Researcher: How does a small protein grip a surface where nonpolar side chains, which favor burial, sit beside acidic ones, which favor water? That is the problem at this site on a bacterial response regulator with CheY-like receiver, AAA-type ATPase, and DNA-binding domains.

The target sequence is: MTVRHILIVDDDEDIRDVAQVALEVVGGWQVSMASSGSEGLQIAATQQPDAILLDVMMPDMDGIETFQKLQANPATAQIPVILLTAKVQASDRQRFVGLKVAGTIPKPFKTMTLANSVAEILGWED

The starting binder, a helical miniprotein of 66 residues, is: SPRERLGRALRREFIDLLKAIDRSVADFFEADRAGDPRRRRRAGLLTKYLIDRLRIVWAQYKAAIA

The two are predicted to dock like this:
């Protein structure tokens, strides 16, 4: 029996809480949460989640910078990352081009379908 | 049986709460896009309330089907 472990990195407490509920209650997965990119880097390295949901728009260290630091660290480079993106202008999408993220999920996401979206992006069978 | 009816009622309630959470989150993002901070704050507070309710209902549902 394998319980997936997801790390959510988002500076918005409400979004973290919604994602936690969706992944734990609907997905049946373990969830860790970080409120900043810096905290996310620490938790990813120490807890080795099976995947990271990473908000793009965060103060100080945004999601793109956080992803680049995750890839630069051999301890976390193999962890698949899914970006959480607002429905945004083409300029924001341009920042994603060329990044080796596993996928993107738009915000707002639905509690009933978030876990399925994650599993589909990562090829997880449940 | 009464236990089966309770379980079905609780399951319906937590599904309704998930839908309500999805609506309040959508409202939060729409209010943010529209530059409406009072609506944004109200949507955030509603979301927190609904999550608290959901955790209670989910615990009751698990107990009912145990």
């Amino acid at each position: 029996m394998t319980v997936r472990h997801i790390l959510i990195v988002d500076d918005d407490e409400d979004i973290r809480d919604v994602a936690q509920v969706a992944l734990e209650v609907v997905g049946g997965w373990q969830v860790s949460m970080a409120s900043s990119g810096s905290e996310g880097l620490q938790i990813a390295a120490t807890q080795q989640p099976d995947a990271i949901l990473l908000d793009v728009m965060m103060p100080d260290m945004d999601g793109i910078e956080t992803f680049q630091k995750l890839q630069a660290n051999p301890a976390t480079a193999q962890i698949p990352v899914i970006l959480l993106t607002a429905k945004v202008q083409a300029s924001d999408r341009q920042r994603f081009v060329g990044l080796k993220v596993a996928g993107t999920i738009p915000k707002p996401f639905k509690t009933m379908t978030l876990a399925n979206s994650v599993a589909e992006i990562l090829g997880w069978e449940d | 049986s009464p236990r089966e009816r309770l379980g079905r009622a609780l399951r319906r309630e937590f599904i309704d709460l998930l839908k309500a959470i999805d609506r309040s989150v959508a409202d939060f993002f729409e209010a943010d896009r529209a530059g409406d901070p009072r609506r944004r704050r109200r949507a955030g507070l509603l979301t927190k309330y609904l999550i608290d309710r959901l955790r209670i209902v989910w615990a009751q549902y698990k107990a009912a089907i145990a």

Modeller: The site combines a helical face of valines and acidic residues with a loop running from target Pro108 to Met112. All structures and binding effects here are computed, not measured. Each candidate is made from, and compared with, the best design so far, called the reference.

Researcher: What does Y49F do in the binder's second helix?

Modeller: Binder Tyr49 has no lasting contact with the target. Predicted binding is essentially unchanged, and the reference stays. Phenylalanine makes no steady contact either, so the missing hydroxyl probably has no interface role.

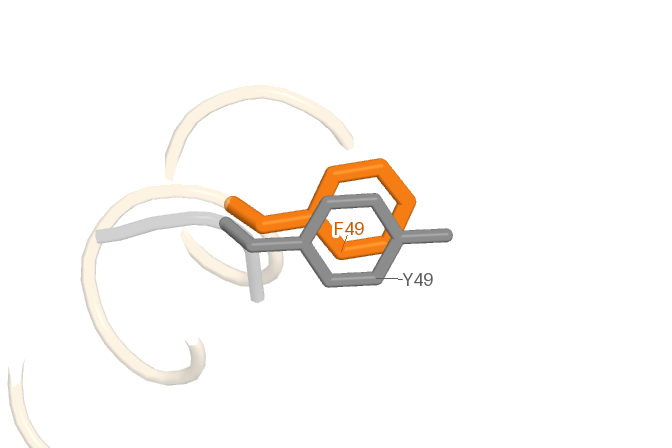
Y49F, with the old side chain gray and the new one orange; target residues, blue in close-ups, are too distant to appear. Throughout, dashed lines are the polar contacts of just the one model drawn; the text follows the consensus of the predictions, so the two can differ.

Researcher: And W58F, farther along that helix?

Modeller: Binder Trp58 rests against target Val25. The change is predicted to strengthen binding, and this candidate becomes the reference. Phe58 keeps that contact, while binder Leu18 gains packing against target Thr111, and binder Arg55 against target Val21. The smaller ring may let the surfaces settle together.

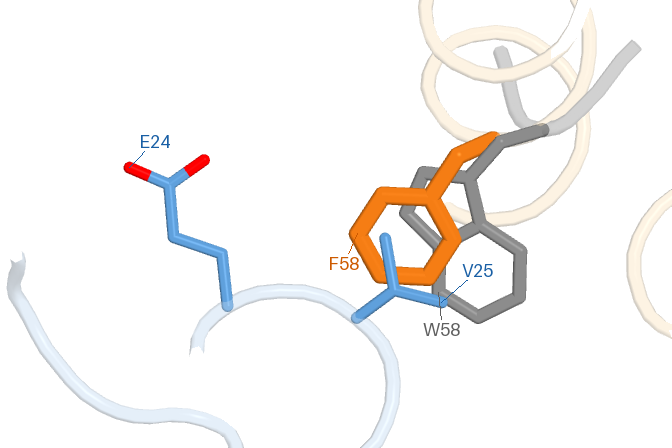
W58F beside target Glu24 and Val25.

Researcher: What about reversing a charge on the second helix with R55D?

Modeller: Binder Arg55 hydrogen-bonds to target Gln20 and lies against target Val21. Predicted binding is far weaker, so arginine stays. Asp55 has no steady partner, and packing is lost between binder Leu18 and target Thr111, and between binder Lys48 and target Asp14. A short carboxylate is probably repelled by this acidic face.

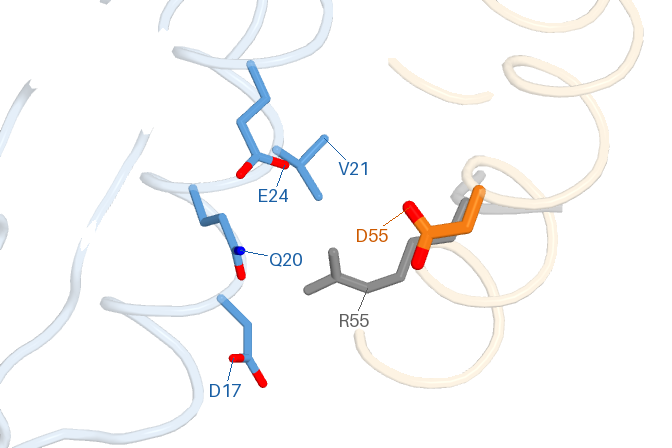
R55D with target Asp17, Gln20, Val21 and Glu24.

Researcher: How does F29E fare in the first helix?

Modeller: Binder Phe29 contacts target Ile15, Lys107 and Pro108. The change is predicted to stabilize the complex and is carried forward. Glu29 only grazes target Ile15 and Pro108, while binder Phe28 now meets target Asp14 and Ile15. However, binder Asp32 approaches the like-charged target Asp12, and the bond from binder Arg55 to target Gln20 is among several losses. The contacts do not clearly explain the gain.

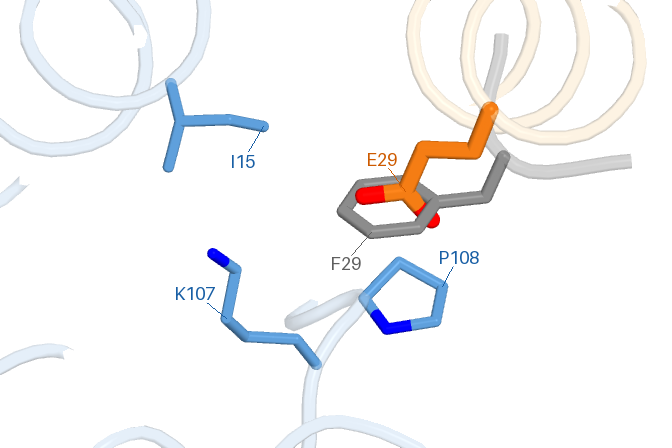
F29E near target Ile15, Lys107 and Pro108.

Researcher: What happens with L18I, on the same helix?

Modeller: Binder Leu18 nestles against target Thr111 and Met112, and its backbone hydrogen-bonds to that threonine. The candidate is about level by the score and is not kept. Ile18 retains the packing without the bond, and binder Phe14 picks up target Val25, which may compensate.

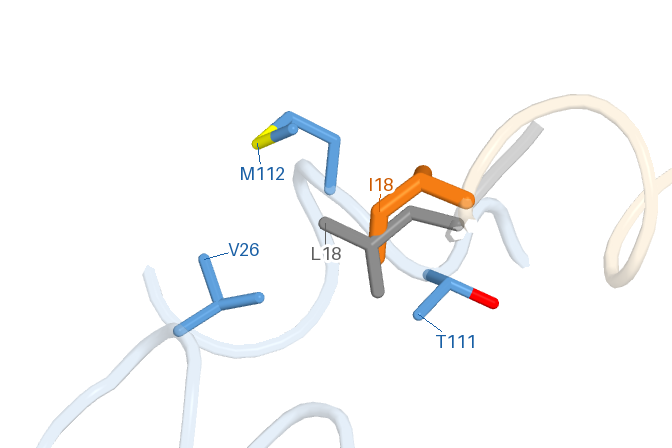
L18I with target Val26, Thr111 and Met112.

Researcher: Suppose the first helix takes a long, charged side chain through V25R?

Modeller: Binder Val25 touches target Val18. Predicted binding hardly changes, so valine remains. The binder shifts, with Arg25 lying against target Pro108 and hydrogen-bonding to the backbone of target Phe109. Binder Arg11 and Phe14 gain contacts as binder Ile21 and Phe28 lose theirs, apparently an even trade.

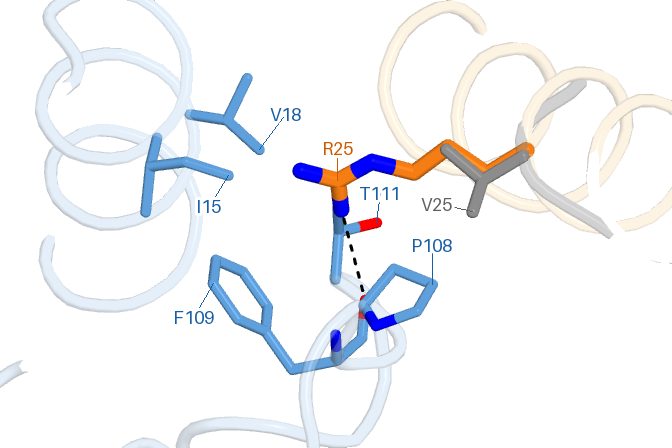
V25R near target Val18, Pro108 and Phe109, with the old binder laid onto the new pose.

Researcher: What does R40K do in the second helix?

Modeller: Binder Arg40 forms salt bridges with target Asp12 and Asp14. The change is predicted to leave the complex about as stable, and the reference holds. Lys40 has no steady contact, but in a shifted pose binder Phe14 and Leu18 reach target Val21. New packing may offset the lost bridges and other contacts.

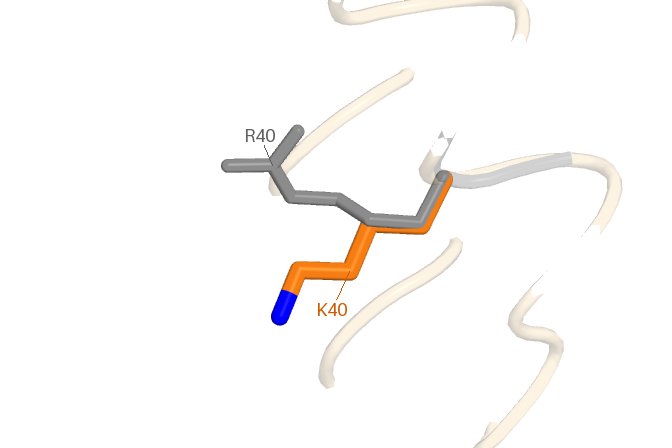
R40K, with the old binder laid onto the new pose and no target residue near enough to draw.

Researcher: And D22Y, in the first helix?

Modeller: Binder Asp22 sits against target Lys110 and Thr111, hydrogen-bonding to the threonine's backbone and side chain. This change is predicted to destabilize the complex greatly and is dropped. The pose shifts, and Tyr22 leans on target Phe109 and Lys110 without those bonds. A bulky ring probably cannot replace a compact hydrogen-bond acceptor at this loop.

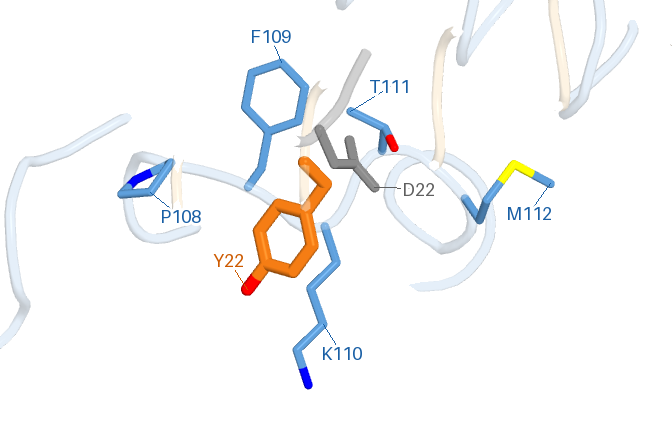
D22Y beside the target loop from Pro108 to Met112.

Researcher: What about an aromatic ring on the second helix, R55F?

Modeller: In the current reference, binder Arg55 touches target Val21 and forms a salt bridge with target Glu24. The candidate is far inferior by the score, so the reference stands. Phe55 meets target Asp17 in a shifted pose, and binder Ile21 and Val25 leave target Val18. Trading a charge pair for a large ring against a carboxylate is probably costly.

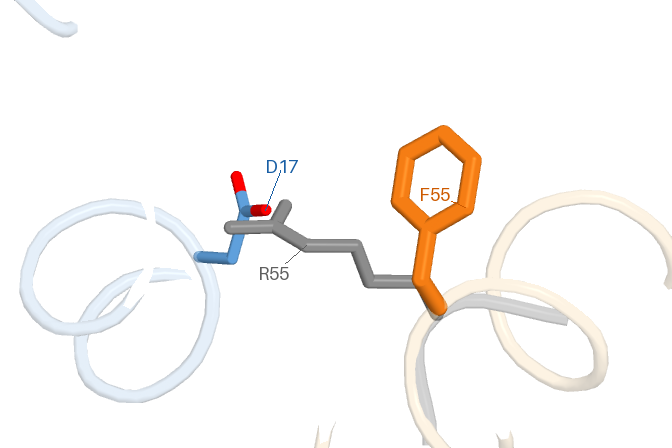
R55F beside target Asp17, with the old binder laid onto the new pose.

Researcher: How does the neighboring change L54R turn out?

Modeller: Binder Leu54 presses against target Val21. Predicted binding is much weaker, and leucine is retained. The candidate cannot be placed reliably on the target, so its contacts are unknown. Putting a charge against a nonpolar patch is a plausible cause.

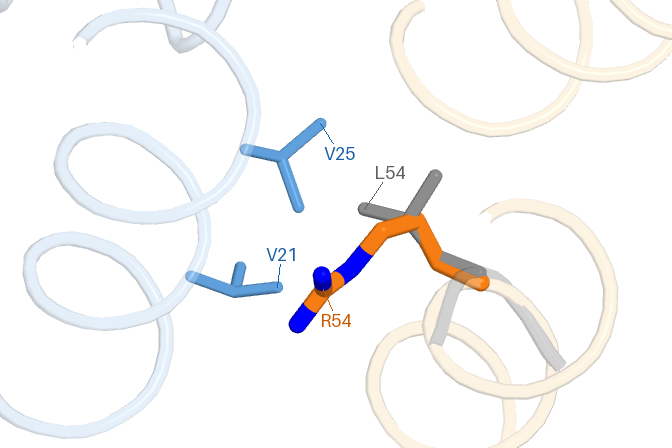
L54R near target Val21 and Val25, with the variant laid onto the earlier design's pose.

Researcher: What if D22E lengthens the acid facing the loop?

Modeller: Binder Asp22 has its hydrogen bonds to target Thr111 and its packing against that residue and target Lys110. The change is predicted to weaken binding and is not adopted. Glu22 still bonds to target Thr111 and adds the backbone of target Met112, but no longer packs against the threonine. The pose shifts, taking binder Ile21 and Val25 off target Val18. Together with the tyrosine result, this suggests that length matters as well as hydrogen bonding.

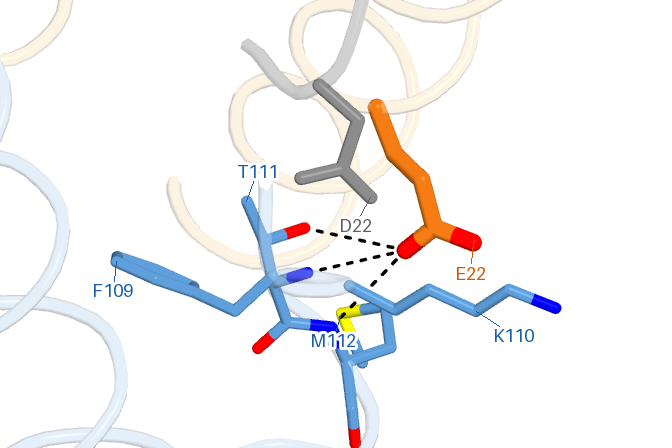
D22E with target Phe109, Lys110, Thr111 and Met112.

Researcher: And I51L, in the second helix?

Modeller: Binder Ile51 contacts target Asp17, Val18 and Val21. The candidate is inferior by the score, so isoleucine stays. Leu51 touches the same residues. Binder Arg55 loses target Val21, while binder Phe14 and Leu18 gain target Val25 and Val26, respectively. These exchanges give no clear reason for the decline.

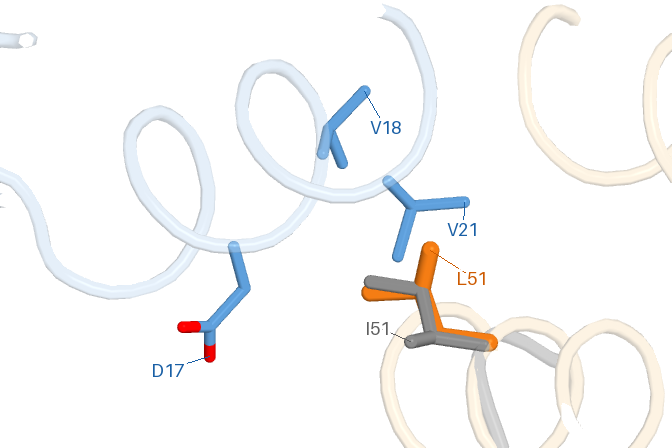
I51L against target Asp17, Val18 and Val21.

Researcher: What follows from F14V in the first helix?

Modeller: Binder Phe14 has no persistent target contact in this reference. Predicted binding is far stronger, making this candidate the new reference. The pose shifts and Val14 meets target Val25. Binder Arg11 also lies against that valine and hydrogen-bonds to its backbone, while binder Leu18 reaches target Val21. Binder Ile21 and Val25 release target Val18, and binder Phe28 leaves target Asp14.

Similar rearrangements appear in candidates with unchanged or weaker predicted binding, so the shift alone is no explanation. The smaller valine may fit this arrangement more comfortably than phenylalanine does.

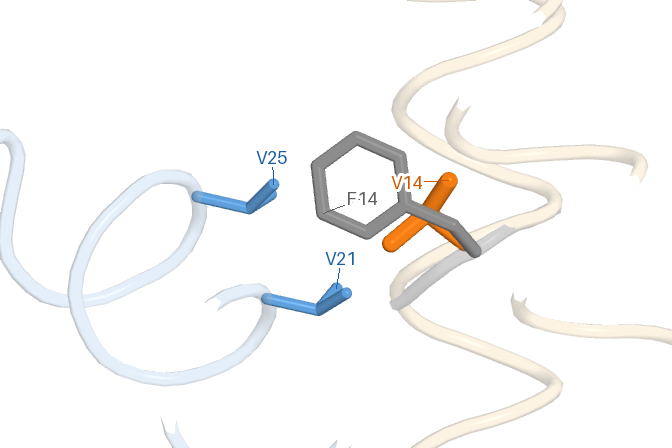
F14V near target Val21 and Val25, with the old binder laid onto the new pose.

Researcher: What about G7V, early in that helix?

Modeller: Binder Gly7 makes no regular contact with the target. The change is about neutral by the score and is left out. Val7 finds no partner either, suggesting that the position lies outside the interface.

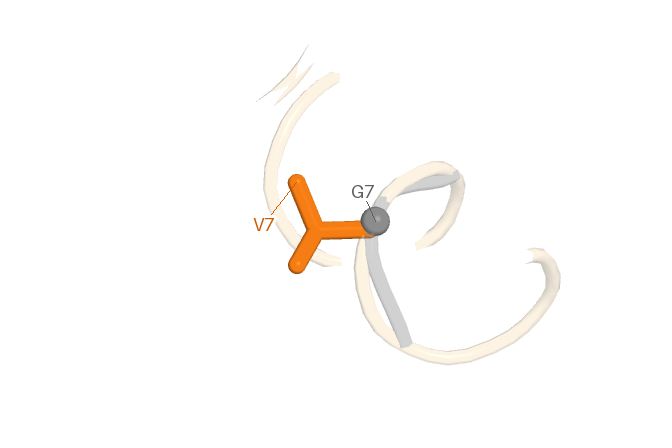
G7V, with no target residue close enough to draw.

Researcher: How does R55V compare with this reference?

Modeller: Binder Arg55 now forms salt bridges with target Asp14 and Asp17 and packs against the latter. Predicted binding is much the same, so arginine remains. Val55 keeps only the packing, which suggests that the bridges add little net benefit in this pose. The earlier penalties may reflect aspartate's charge and phenylalanine's bulk, although those candidates have different references.

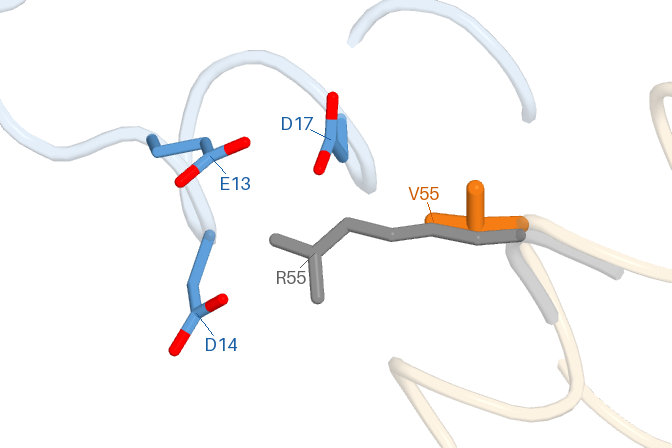
R55V with target Glu13, Asp14 and Asp17.

Researcher: What does I51L do with binder Val14 present?

Modeller: Binder Ile51 now rests on target Asp14 and Val18. The candidate roughly ties by the score, leaving the reference in place. Leu51 preserves both contacts. Because the same change is unfavorable earlier, sensitivity to side-chain branching probably depends on how the helix is seated.

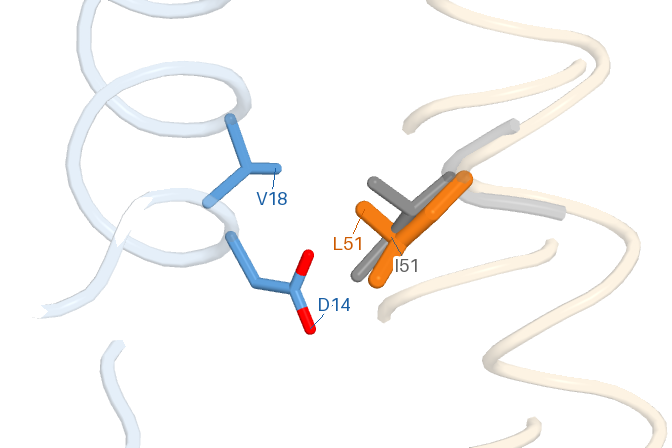
I51L against target Asp14 and Val18.

Researcher: And shortening a first-helix side chain with I15V?

Modeller: Binder Ile15 spans target Val25 and Met112. Predicted stability barely moves, and the change is not kept. Val15 reaches only the methionine. Binder Arg11 and Val14 may cover target Val25 well enough without it.

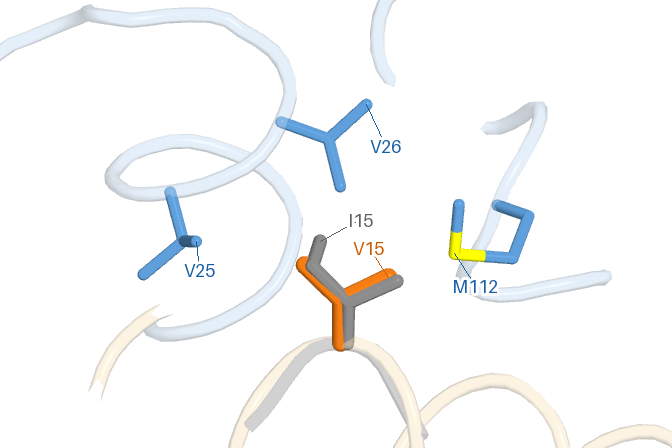
I15V near target Val25, Val26 and Met112.

Researcher: What happens with R11E, one turn earlier?

Modeller: Binder Arg11 lies against target Val25 and hydrogen-bonds to its backbone. The change is predicted to destabilize the complex, so arginine stays. Glu11 has no steady contact, and the pose shifts. Despite some new contacts elsewhere, binder Val14 loses target Val25 and binder Leu18 loses target Val21. A carboxylate cannot donate a hydrogen bond to a backbone carbonyl, which probably loosens this end of the helix.

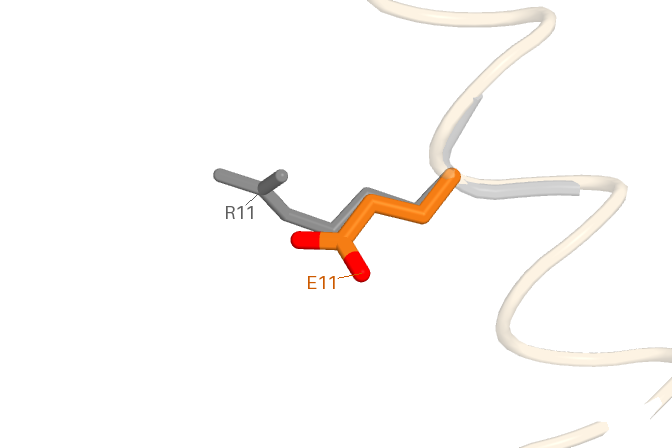
R11E, with the old binder laid onto the new pose and no target residue within drawing range.

Researcher: What about V25L, also on the first helix?

Modeller: Binder Val25 now sits against target Pro108. Predicted binding is about equal, and the reference is unchanged. Leu25 only brushes the proline. With arginine also tolerated earlier, this position seems undemanding.

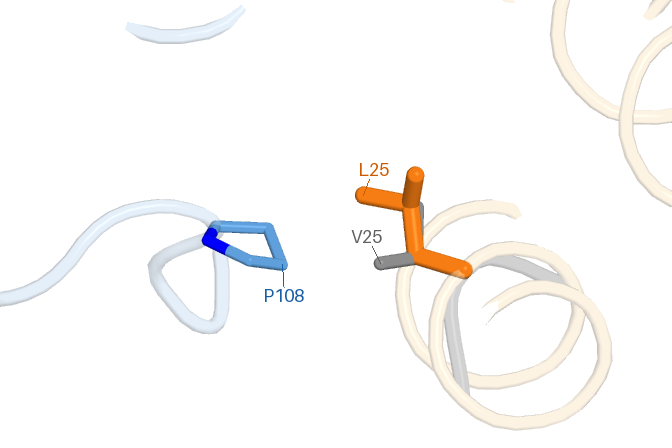
V25L beside target Pro108.

Researcher: Which design is best overall?

Modeller: The one carrying W58F, F29E and F14V. Its predicted binding is far stronger than the starting design's, and its interface is modelled with confidence.

Its sequence is: SPRERLGRALRREVIDLLKAIDRSVADFEEADRAGDPRRRRRAGLLTKYLIDRLRIVFAQYKAAIA

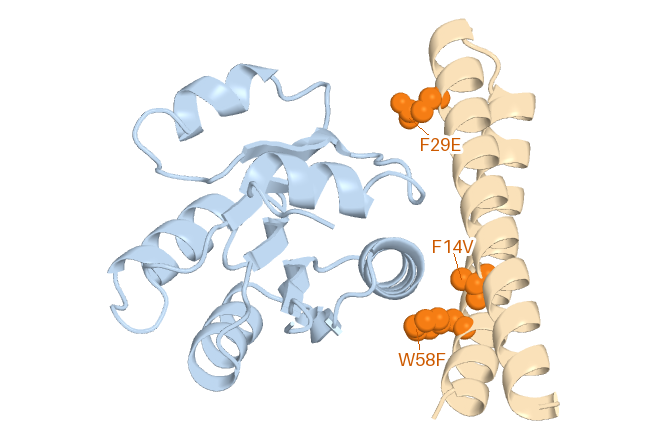
The whole final complex, with the target pale blue, the binder pale orange and the side chains changed by F14V, F29E and W58F as orange spheres.

Researcher: What does this target want from a binder?

Modeller: The predictions favor a closely fitted nonpolar center. Binder Val14, Ile15, Leu18, Ile51, Leu54, Phe58 and Tyr61 together cover target Val18, Val21, Val25 and Met112. Size matters, with valine preferred to phenylalanine at binder position 14, and phenylalanine to tryptophan at 58.

They also favor specific polar anchors: a short acid at binder position 22, bonding to the target loop at Thr111 and Met112, and arginine at 11, reaching the backbone of target Val25. Glutamate is preferred to phenylalanine at binder position 29, for unclear reasons. Binder Lys48, Arg55 and Lys62 pair with the target's acidic residues, although valine serves about as well at 55 in this pose.

The predictions disfavor arginine at binder position 54, glutamate at 11, longer or bulkier replacements at 22, and, in the earlier poses, aspartate or phenylalanine at 55. Because single changes can reseat the binder, each preference is most dependable in the pose where it appears.